User: The target is a bacterial DUF86 domain-containing protein.

Target sequence: MNPHLKQTLESAFRECETHRQKIQRAQLLLQPLFPLTVTVFEQLSEEDVEHLDQLIYRFTKMQDAMGKRLFPSIHGLLEESSDPVAFLDILHRLEKLGVLTSVAAWQLFRNLRNNLAHDYPEGVSQTVDTLNLLIERMGAFIGLFETAQKDWQRRMSARA

Starting minibinder: MSIYDEFSPEQKIGLRQFFIDGRKMSPEEAQKALDELIERLGIDEDDAGYLRYRANVAFNPDYKGDDDQSELTKSILRSQYNFLENN

Structure prediction before any mutation:
């Protein structure tokens, strides 16, 4: 087992676990406010805004850690090949191996992130709709990480 | 319930006061004050990263961030901040 890839993977798991815990806490504290309306959004307390900032920050960092380190490291350790592989091909291979439940689900969150970055002329109403969608889909996003974590733990136990 | 509940009592007091006082500082002064507070209170690197991000979004109008999600967060804060300033 490549010790550099193993170290990178273990670091990515620890980082993502921290992000997951922070996201789930923020969601619990935000739950009474959702789904937001424009009126509620414009009257959010400073404390509520803190929870939103935490959730968005952690979602972004967790997605980066999964896409840039977690999935490529798992793929490299399981395939034991140095040949360059396109990221989409990595995801399809991990789907076949059961590490990732659905490439389409990952693509959905990539698209959601891109849409969240879009600057809408109408502003507040579209911001509210984007936040409502993010909250609604967050459990499925975390589920992608949890599936990979559980699958890796199963593989490591079988090798012991 | 605040995000600060995960911090020690001393950390909570210092961080809450910083986010009040930072509104009266230049962005550079706020970042320096936060860095000094992080070191003094022994705040770990993961929490420090989030707190620096939060302070930049809150106090630095020129902050662009390192990813697309910072624009959404700025939009949220600007919408709320402008409403509070104008009412």
């Amino acid at each position: 087992m490549n010790p550099h890839l193993k170290q990178t993977l273990e670091s990515a798991f620890r980082e993502c676990e921290t992000h997951r815990q922070k996201i789930q806490r923020a969601q619990l504290l935000l739950q009474p406010l959702f789904p937001l309306t424009v009126t509620v959004f414009e009257q959010l307390s400073e404390e509520d805004v803190e929870h939103l900032d935490q959730l968005i920050y952690r979602f972004t960092k967790m997605q980066d850690a999964m896409g840039k380190r977690l999935f490529p490291s798992i793929h490299g350790l399981l395939e034991e090949s140095s040949d360059p592989v396109a990221f989409l091909d990595i995801l399809h291979r991990l789907e076949k191996l059961g590490v990732l439940t659905s490439v389409a689900a990952w693509q959905l969150f990539r698209n959601l992130r891109n849409n969240l970055a879009h600057d809408y002329p109408e502003g507040v109403s579209q911001t509210v709709d984007t936040l409502n969608l993010l909250i609604e889909r967050m459990g499925a996003f975390i589920g992608l990480f949890e599936t990979a974590q559980k699958d890796w733990q199963r593989r490591m136990s079988a090798r012991a | 319930m605040s995000i600060y509940d995960e911090f020690s009592p001393e950390q909570k007091i210092g961080l809450r006061q910083f986010f009040i006082d930072g509104r009266k500082m230049s962005p550079e002064e706020a970042q320096k004050a936060l860095d000094e507070l992080i070191e003094r209170l022994g705040i770990d690197e993961d929490d420090a990263g989030y707190l620096r991000y939060r302070a930049n979004v809150a106090f630095n109008p020129d902050y662009k961030g390192d990813d697309d999600q910072s624009e959404l967060t700025k939009s949220i804060l600007r919408s709320q901040y402008n409403f509070l300033e104008n009412n």

Advisor: Every structure here is computed, and every statement about binding is inferred from those models rather than measured.

User: What happens if the binder changes serine 2 to glutamate, arginine 54 to leucine and glutamine 69 to tyrosine?

Advisor: Predicted binding is essentially unchanged. Neither sequence settles into a reliable position on the target, so there are no contacts to compare. The starting design remains the parent, the best so far and the basis of the next mutant.

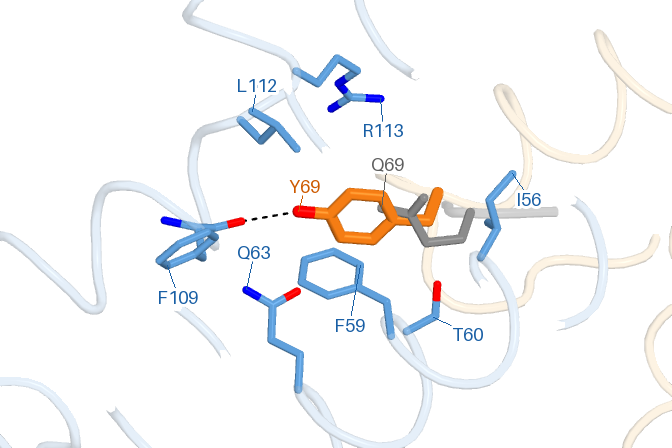
Glutamine 69 to tyrosine near target Ile56, Thr60 and Arg113, with the old side chain gray, the new one orange and target residues blue. Only one of the repeated predictions is pictured each time, with dashes for its possible hydrogen bonds; the text goes by what most predictions agree on, which may be fewer bonds.

User: What about aspartate 46 to phenylalanine?

Advisor: This is expected to help, and the mutant becomes the parent. The binder now docks convincingly, with Phe46 in helix 3 lying against target Arg14, Glu15 and Thr18 and hydrogen bonding through its backbone to target Arg58. The ring probably covers the nonpolar portions of those side chains, which a small, charged aspartate cannot do.

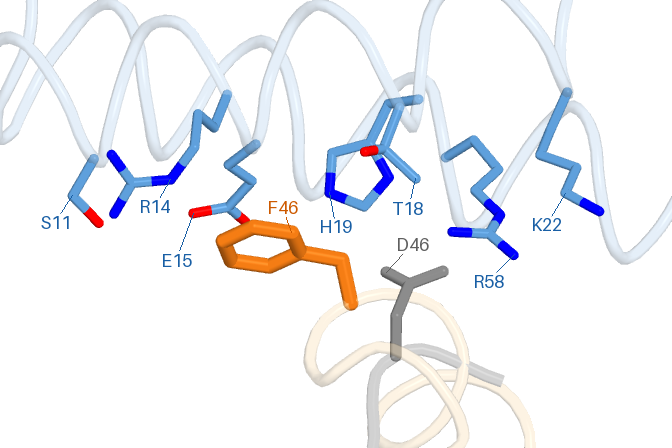
Aspartate 46 to phenylalanine, with target Arg14, Glu15, Thr18 and Arg58.

User: And isoleucine 76 to methionine?

Advisor: Predicted binding is stronger, so Met76 is carried forward. From helix 4, isoleucine rests only on target Val49, while the longer, flexible methionine also reaches Phe41 and Leu44, apparently filling this hydrophobic patch better. Elsewhere, binder Glu45 pairs with target Arg14, and binder Thr73 meets target Leu52 and hydrogen bonds to Asp53.

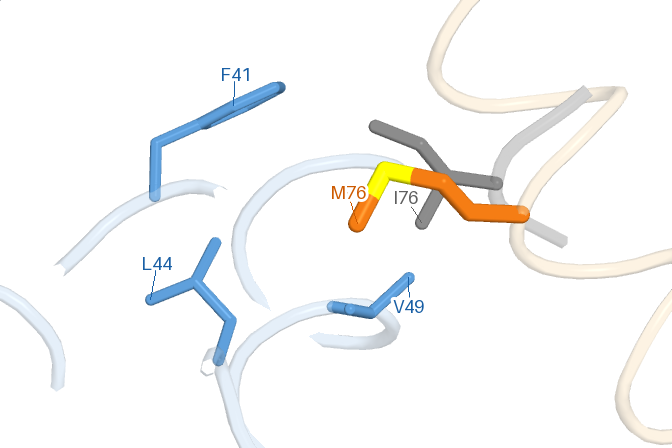
Isoleucine 76 to methionine, with target Phe41, Leu44 and Val49.

User: How does serine 70 to lysine fare?

Advisor: It is expected to hurt badly, and the parent stays. The binder's loop residue Ser70 sits against target Ile56, but with lysine the model finds no dependable docking. A long, charged side chain may not fit beside that hydrophobic residue.

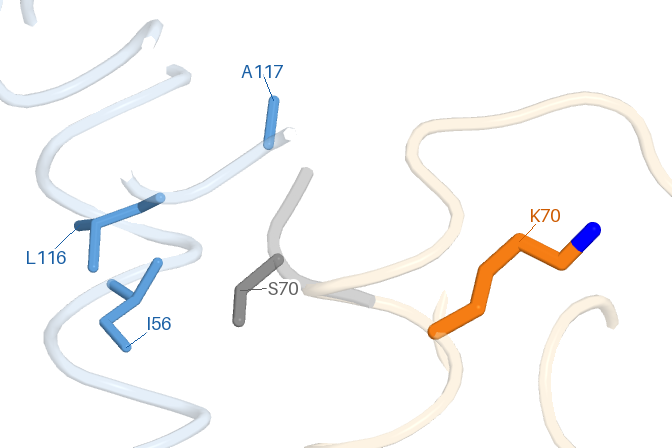
Serine 70 to lysine, overlaid on the parent's pose with target Ile56, Leu116 and Ala117.

User: What does glycine 49 to asparagine do?

Advisor: It makes little predicted difference and is not kept. In helix 3, Gly49 forms a backbone hydrogen bond to target Tyr57, which asparagine only grazes. Binder Tyr50 also loses its hydrogen bond to that tyrosine, and binder Glu45 its salt bridge to target Arg14. The contacts do not explain why these losses cost so little.

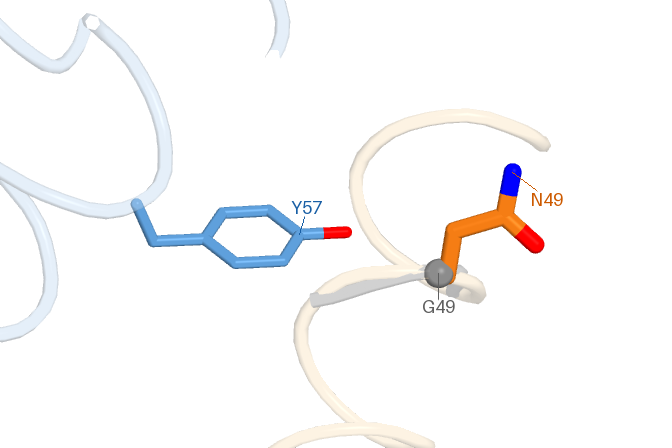
Glycine 49 to asparagine, with target Tyr57.

User: Suppose we combine glutamine 69 to glycine with glutamate 71 to proline?

Advisor: Predicted binding is much stronger, making this the new parent. Loop position 69 only brushes the target either way. Glu71 skims target Leu116, Ala117 and Asp119, whereas Pro71 nestles against the last two. Binder Asp67 gains a backbone hydrogen bond to target Arg113. Binder Asp68 meets target Tyr57 and escapes repulsion from Asp64, though binder Asp66 loses its salt bridge to target Lys61.

Glycine may let the loop turn more easily, while proline may steady the start of helix 4 and removes a negative charge near target Asp119. Neither substitution can be credited alone.

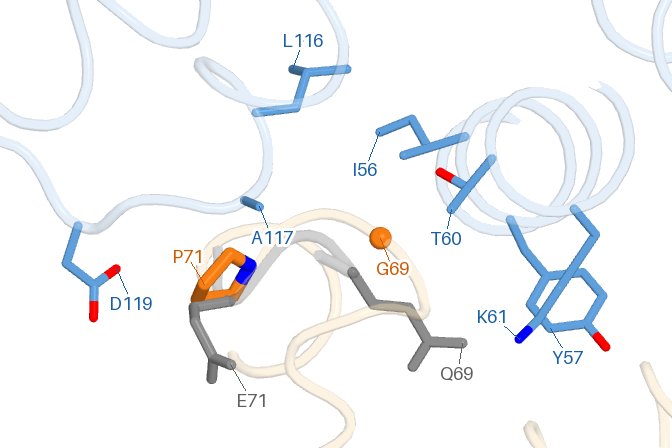
Glutamine 69 to glycine and glutamate 71 to proline, with target Ile56, Thr60, Leu116, Ala117 and Asp119.

User: What about phenylalanine 7 to alanine, glycine 69 to asparagine and methionine 76 to alanine?

Advisor: Together they are expected to hurt greatly, so they are dropped. The binder shifts, Ala76 keeps target Phe41 but loses Val49, and Asn69 makes no lasting contact. Binder Met1 lets go of target Leu29, Glu47 and His51. Position 7 has no consistent target contact either way, although its ring might support the binder's fold. Any of these substitutions could be responsible.

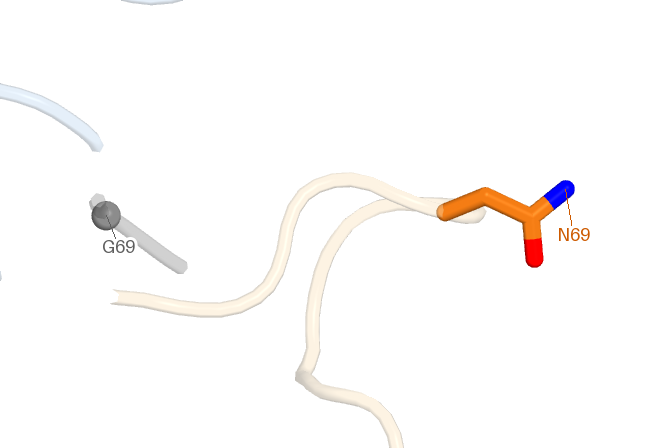
Glycine 69 to asparagine, with the parent overlaid on the mutant's pose and no target residue near enough to draw.

User: And glutamate 6 to lysine, phenylalanine 46 to aspartate and proline 71 to aspartate?

Advisor: Predicted binding is far weaker, and the parent stands. No reliable complex forms. The binder gives up Glu6, which forms salt bridges with target Lys22 and Arg25, along with the packing of Phe46 and Pro71. Undoing the substitution that first allowed docking is a plausible cause, but it is not isolated here.

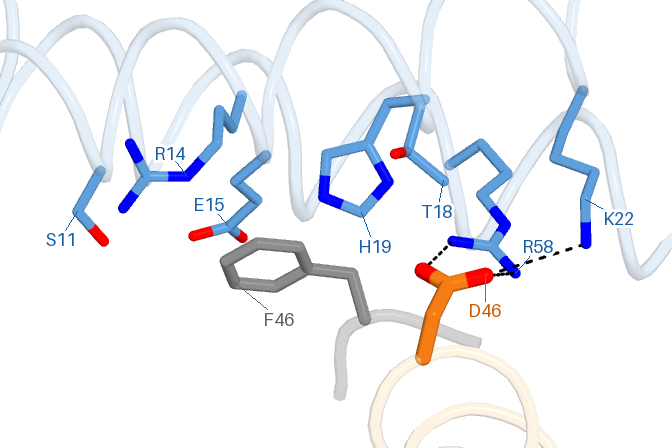
Phenylalanine 46 to aspartate, with target Arg14, Glu15, Thr18 and Arg58.

User: How about tyrosine 50 to glutamine with arginine 54 to lysine?

Advisor: The pair is expected to hurt severely and is discarded. In the parent's helix 3, Tyr50 lies across target Gln54, Tyr57 and Arg58, and Arg54 forms a salt bridge with target Glu50. The mutant's placement becomes uncertain. Lysine preserves the charge, so the missing ring may matter more, though arginine's reach could also count.

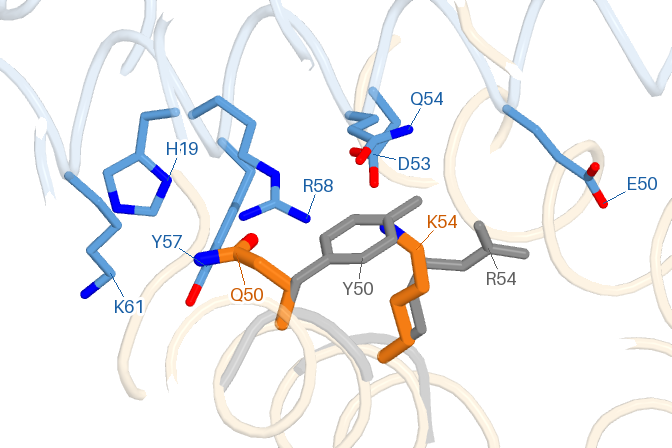
Tyrosine 50 to glutamine and arginine 54 to lysine, overlaid on the parent's pose with target Glu50, Gln54, Tyr57 and Arg58.

User: What happens with phenylalanine 46 to methionine?

Advisor: Much weaker binding is predicted, so Phe46 stays. Methionine still touches target Glu15 and Thr18 but loses Arg14 and the backbone hydrogen bond to Arg58. Binder Tyr50 also slips off that arginine, and a new salt bridge from binder Asp47 to target Lys22 does not compensate. Hydrophobicity alone seems insufficient here, and the site appears to favor a broad, flat ring.

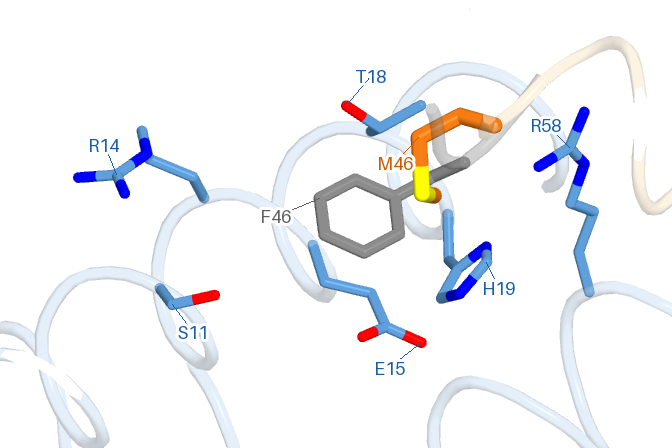
Phenylalanine 46 to methionine, with target Arg14, Glu15, Thr18 and Arg58.

User: Take glutamate 6 to serine, leucine 77 to phenylalanine and glutamine 80 to tryptophan.

Advisor: This mutant is expected to hurt binding substantially and is set aside. Ser6 touches target Lys22 but cannot make glutamate's salt bridges. In helix 4, Phe77 loses leucine's contact with target Glu50, while Trp80 lies on Glu50 instead of Glu46. Binder Arg54 loses its salt bridge to that same Glu50. Lost charge pairing or crowding by the rings could explain the result, despite new salt bridges from binder Asp5 and Asp47.

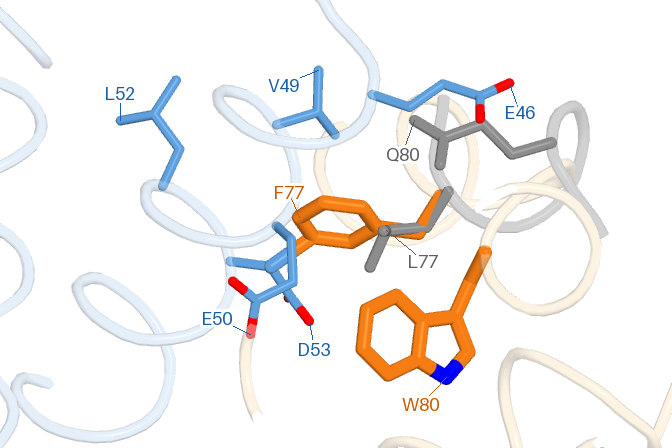
Leucine 77 to phenylalanine and glutamine 80 to tryptophan, with target Glu46, Val49, Glu50 and Asp53.

User: What of lysine 12 to serine, threonine 73 to valine and serine 75 to lysine?

Advisor: Predicted binding is stronger, and all three pass into the parent. Binder positions 12 and 75 stay off the interface. Thr73 contacts target Phe41 and Leu52 and hydrogen bonds to Asp53, while valine trades that bond for packing against Asp53 and Ile56. A methyl replacing a hydroxyl plausibly suits this mostly nonpolar spot, though its effect is not isolated. Binder Asp47 also pairs with target Lys22, while some packing elsewhere is lost.

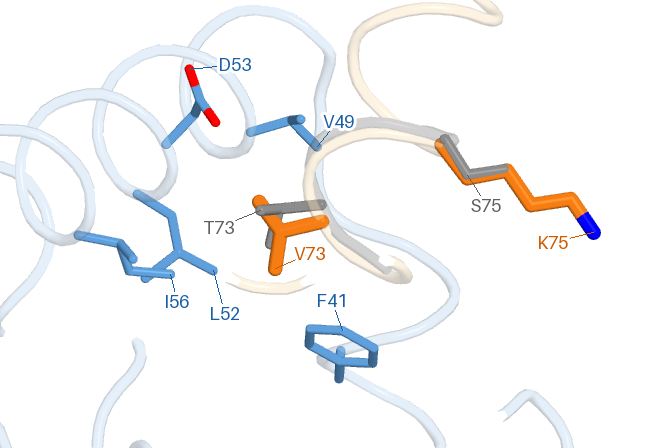
Threonine 73 to valine and serine 75 to lysine, with target Phe41, Leu52, Asp53 and Ile56.

User: And aspartate 44 to proline?

Advisor: The prediction hardly moves, so the parent is retained. The binder's loop residue Asp44 only grazes target Thr18, and proline makes no lasting contact, suggesting that this position contributes little.

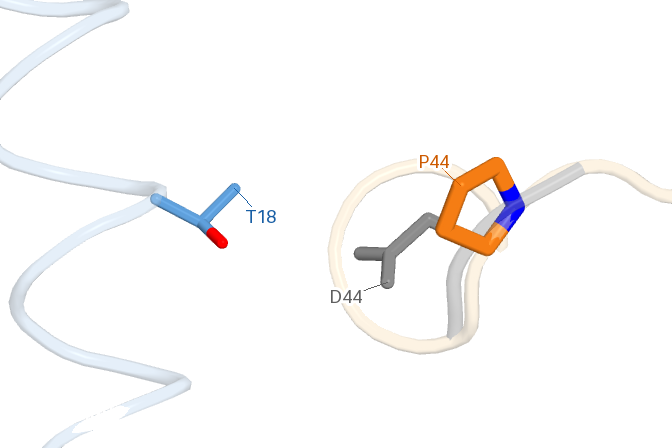
Aspartate 44 to proline, with target Thr18.

User: What about glutamate 6 to glutamine with aspartate 47 to valine?

Advisor: They are expected to hurt heavily, and neither is kept. In the parent, both acids form salt bridges with target Lys22, and Asp47 also pairs with target Arg58. With both neutralized, the binder has no trustworthy placement, probably because this positive patch loses its partners.

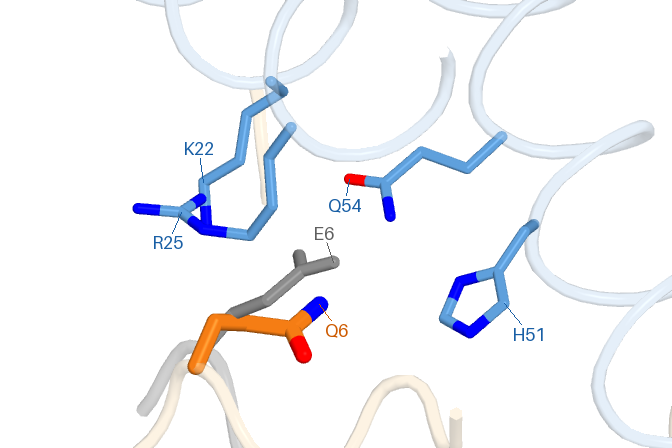
Glutamate 6 to glutamine, overlaid on the parent's pose with target Lys22, Arg25 and Gln54.

User: And glutamate 6 to lysine alone?

Advisor: Predicted binding is weaker, so Glu6 stays. Glutamate pairs with target Lys22, rests on Arg25 and hydrogen bonds to Gln54, whereas lysine merely brushes the first two, probably repelled by their charge. The binder still docks, with its Asp5 now pairing with target Arg25. This hints that the other substitutions contributed to the larger losses in earlier mutants changed at position 6.

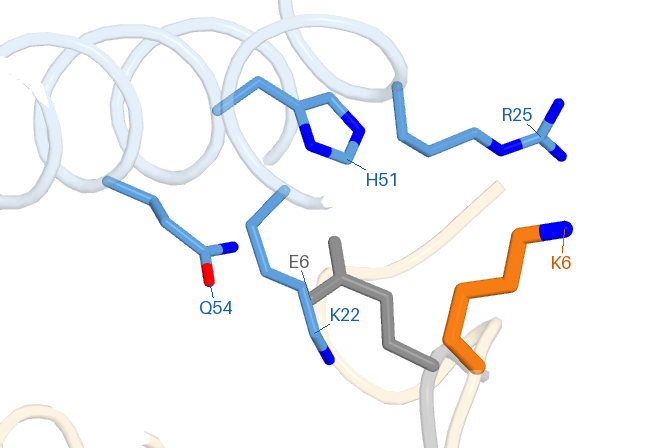
Glutamate 6 to lysine, with target Lys22, Arg25 and Gln54.

User: Which design is best overall, and what does this target want?

Advisor: The best is the current parent: MSIYDEFSPEQSIGLRQFFIDGRKMSPEEAQKALDELIERLGIDEFDAGYLRYRANVAFNPDYKGDDDGSPLVKKMLRSQYNFLENN

It carries Ser12, Phe46, Gly69, Pro71, Val73, Lys75 and Met76. Its interface is modelled with confidence, and its predicted binding is far stronger than the starting design's.

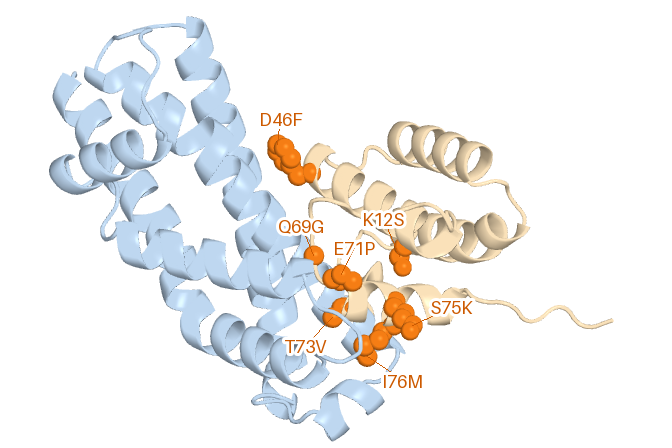
The final complex, with the target pale blue, the binder pale orange and side chains that differ from the start as orange spheres.

The predictions favor an aromatic ring at binder position 46, against target Arg14, Glu15 and Thr18, and a long hydrophobic side chain at 76, reaching target Phe41, Leu44 and Val49. They also favor an acid at binder position 6, facing target Lys22 and Arg25.

Evidence from combined substitutions is less direct. It supports binder Asp47 beside target Lys22 and Arg58, Tyr50 across target Tyr57, and Arg54 opposite target Glu50. It also supports Gly69 with Pro71 near target Ala117, and a compact nonpolar residue at 73 against target Leu52 and Ile56.

The predictions argue against lysine at binder positions 6 or 70, aspartate or methionine at 46, and neutralizing both acids that face target Lys22. More tentatively, they disfavor shrinking position 76 or placing bulky rings at 77 and 80.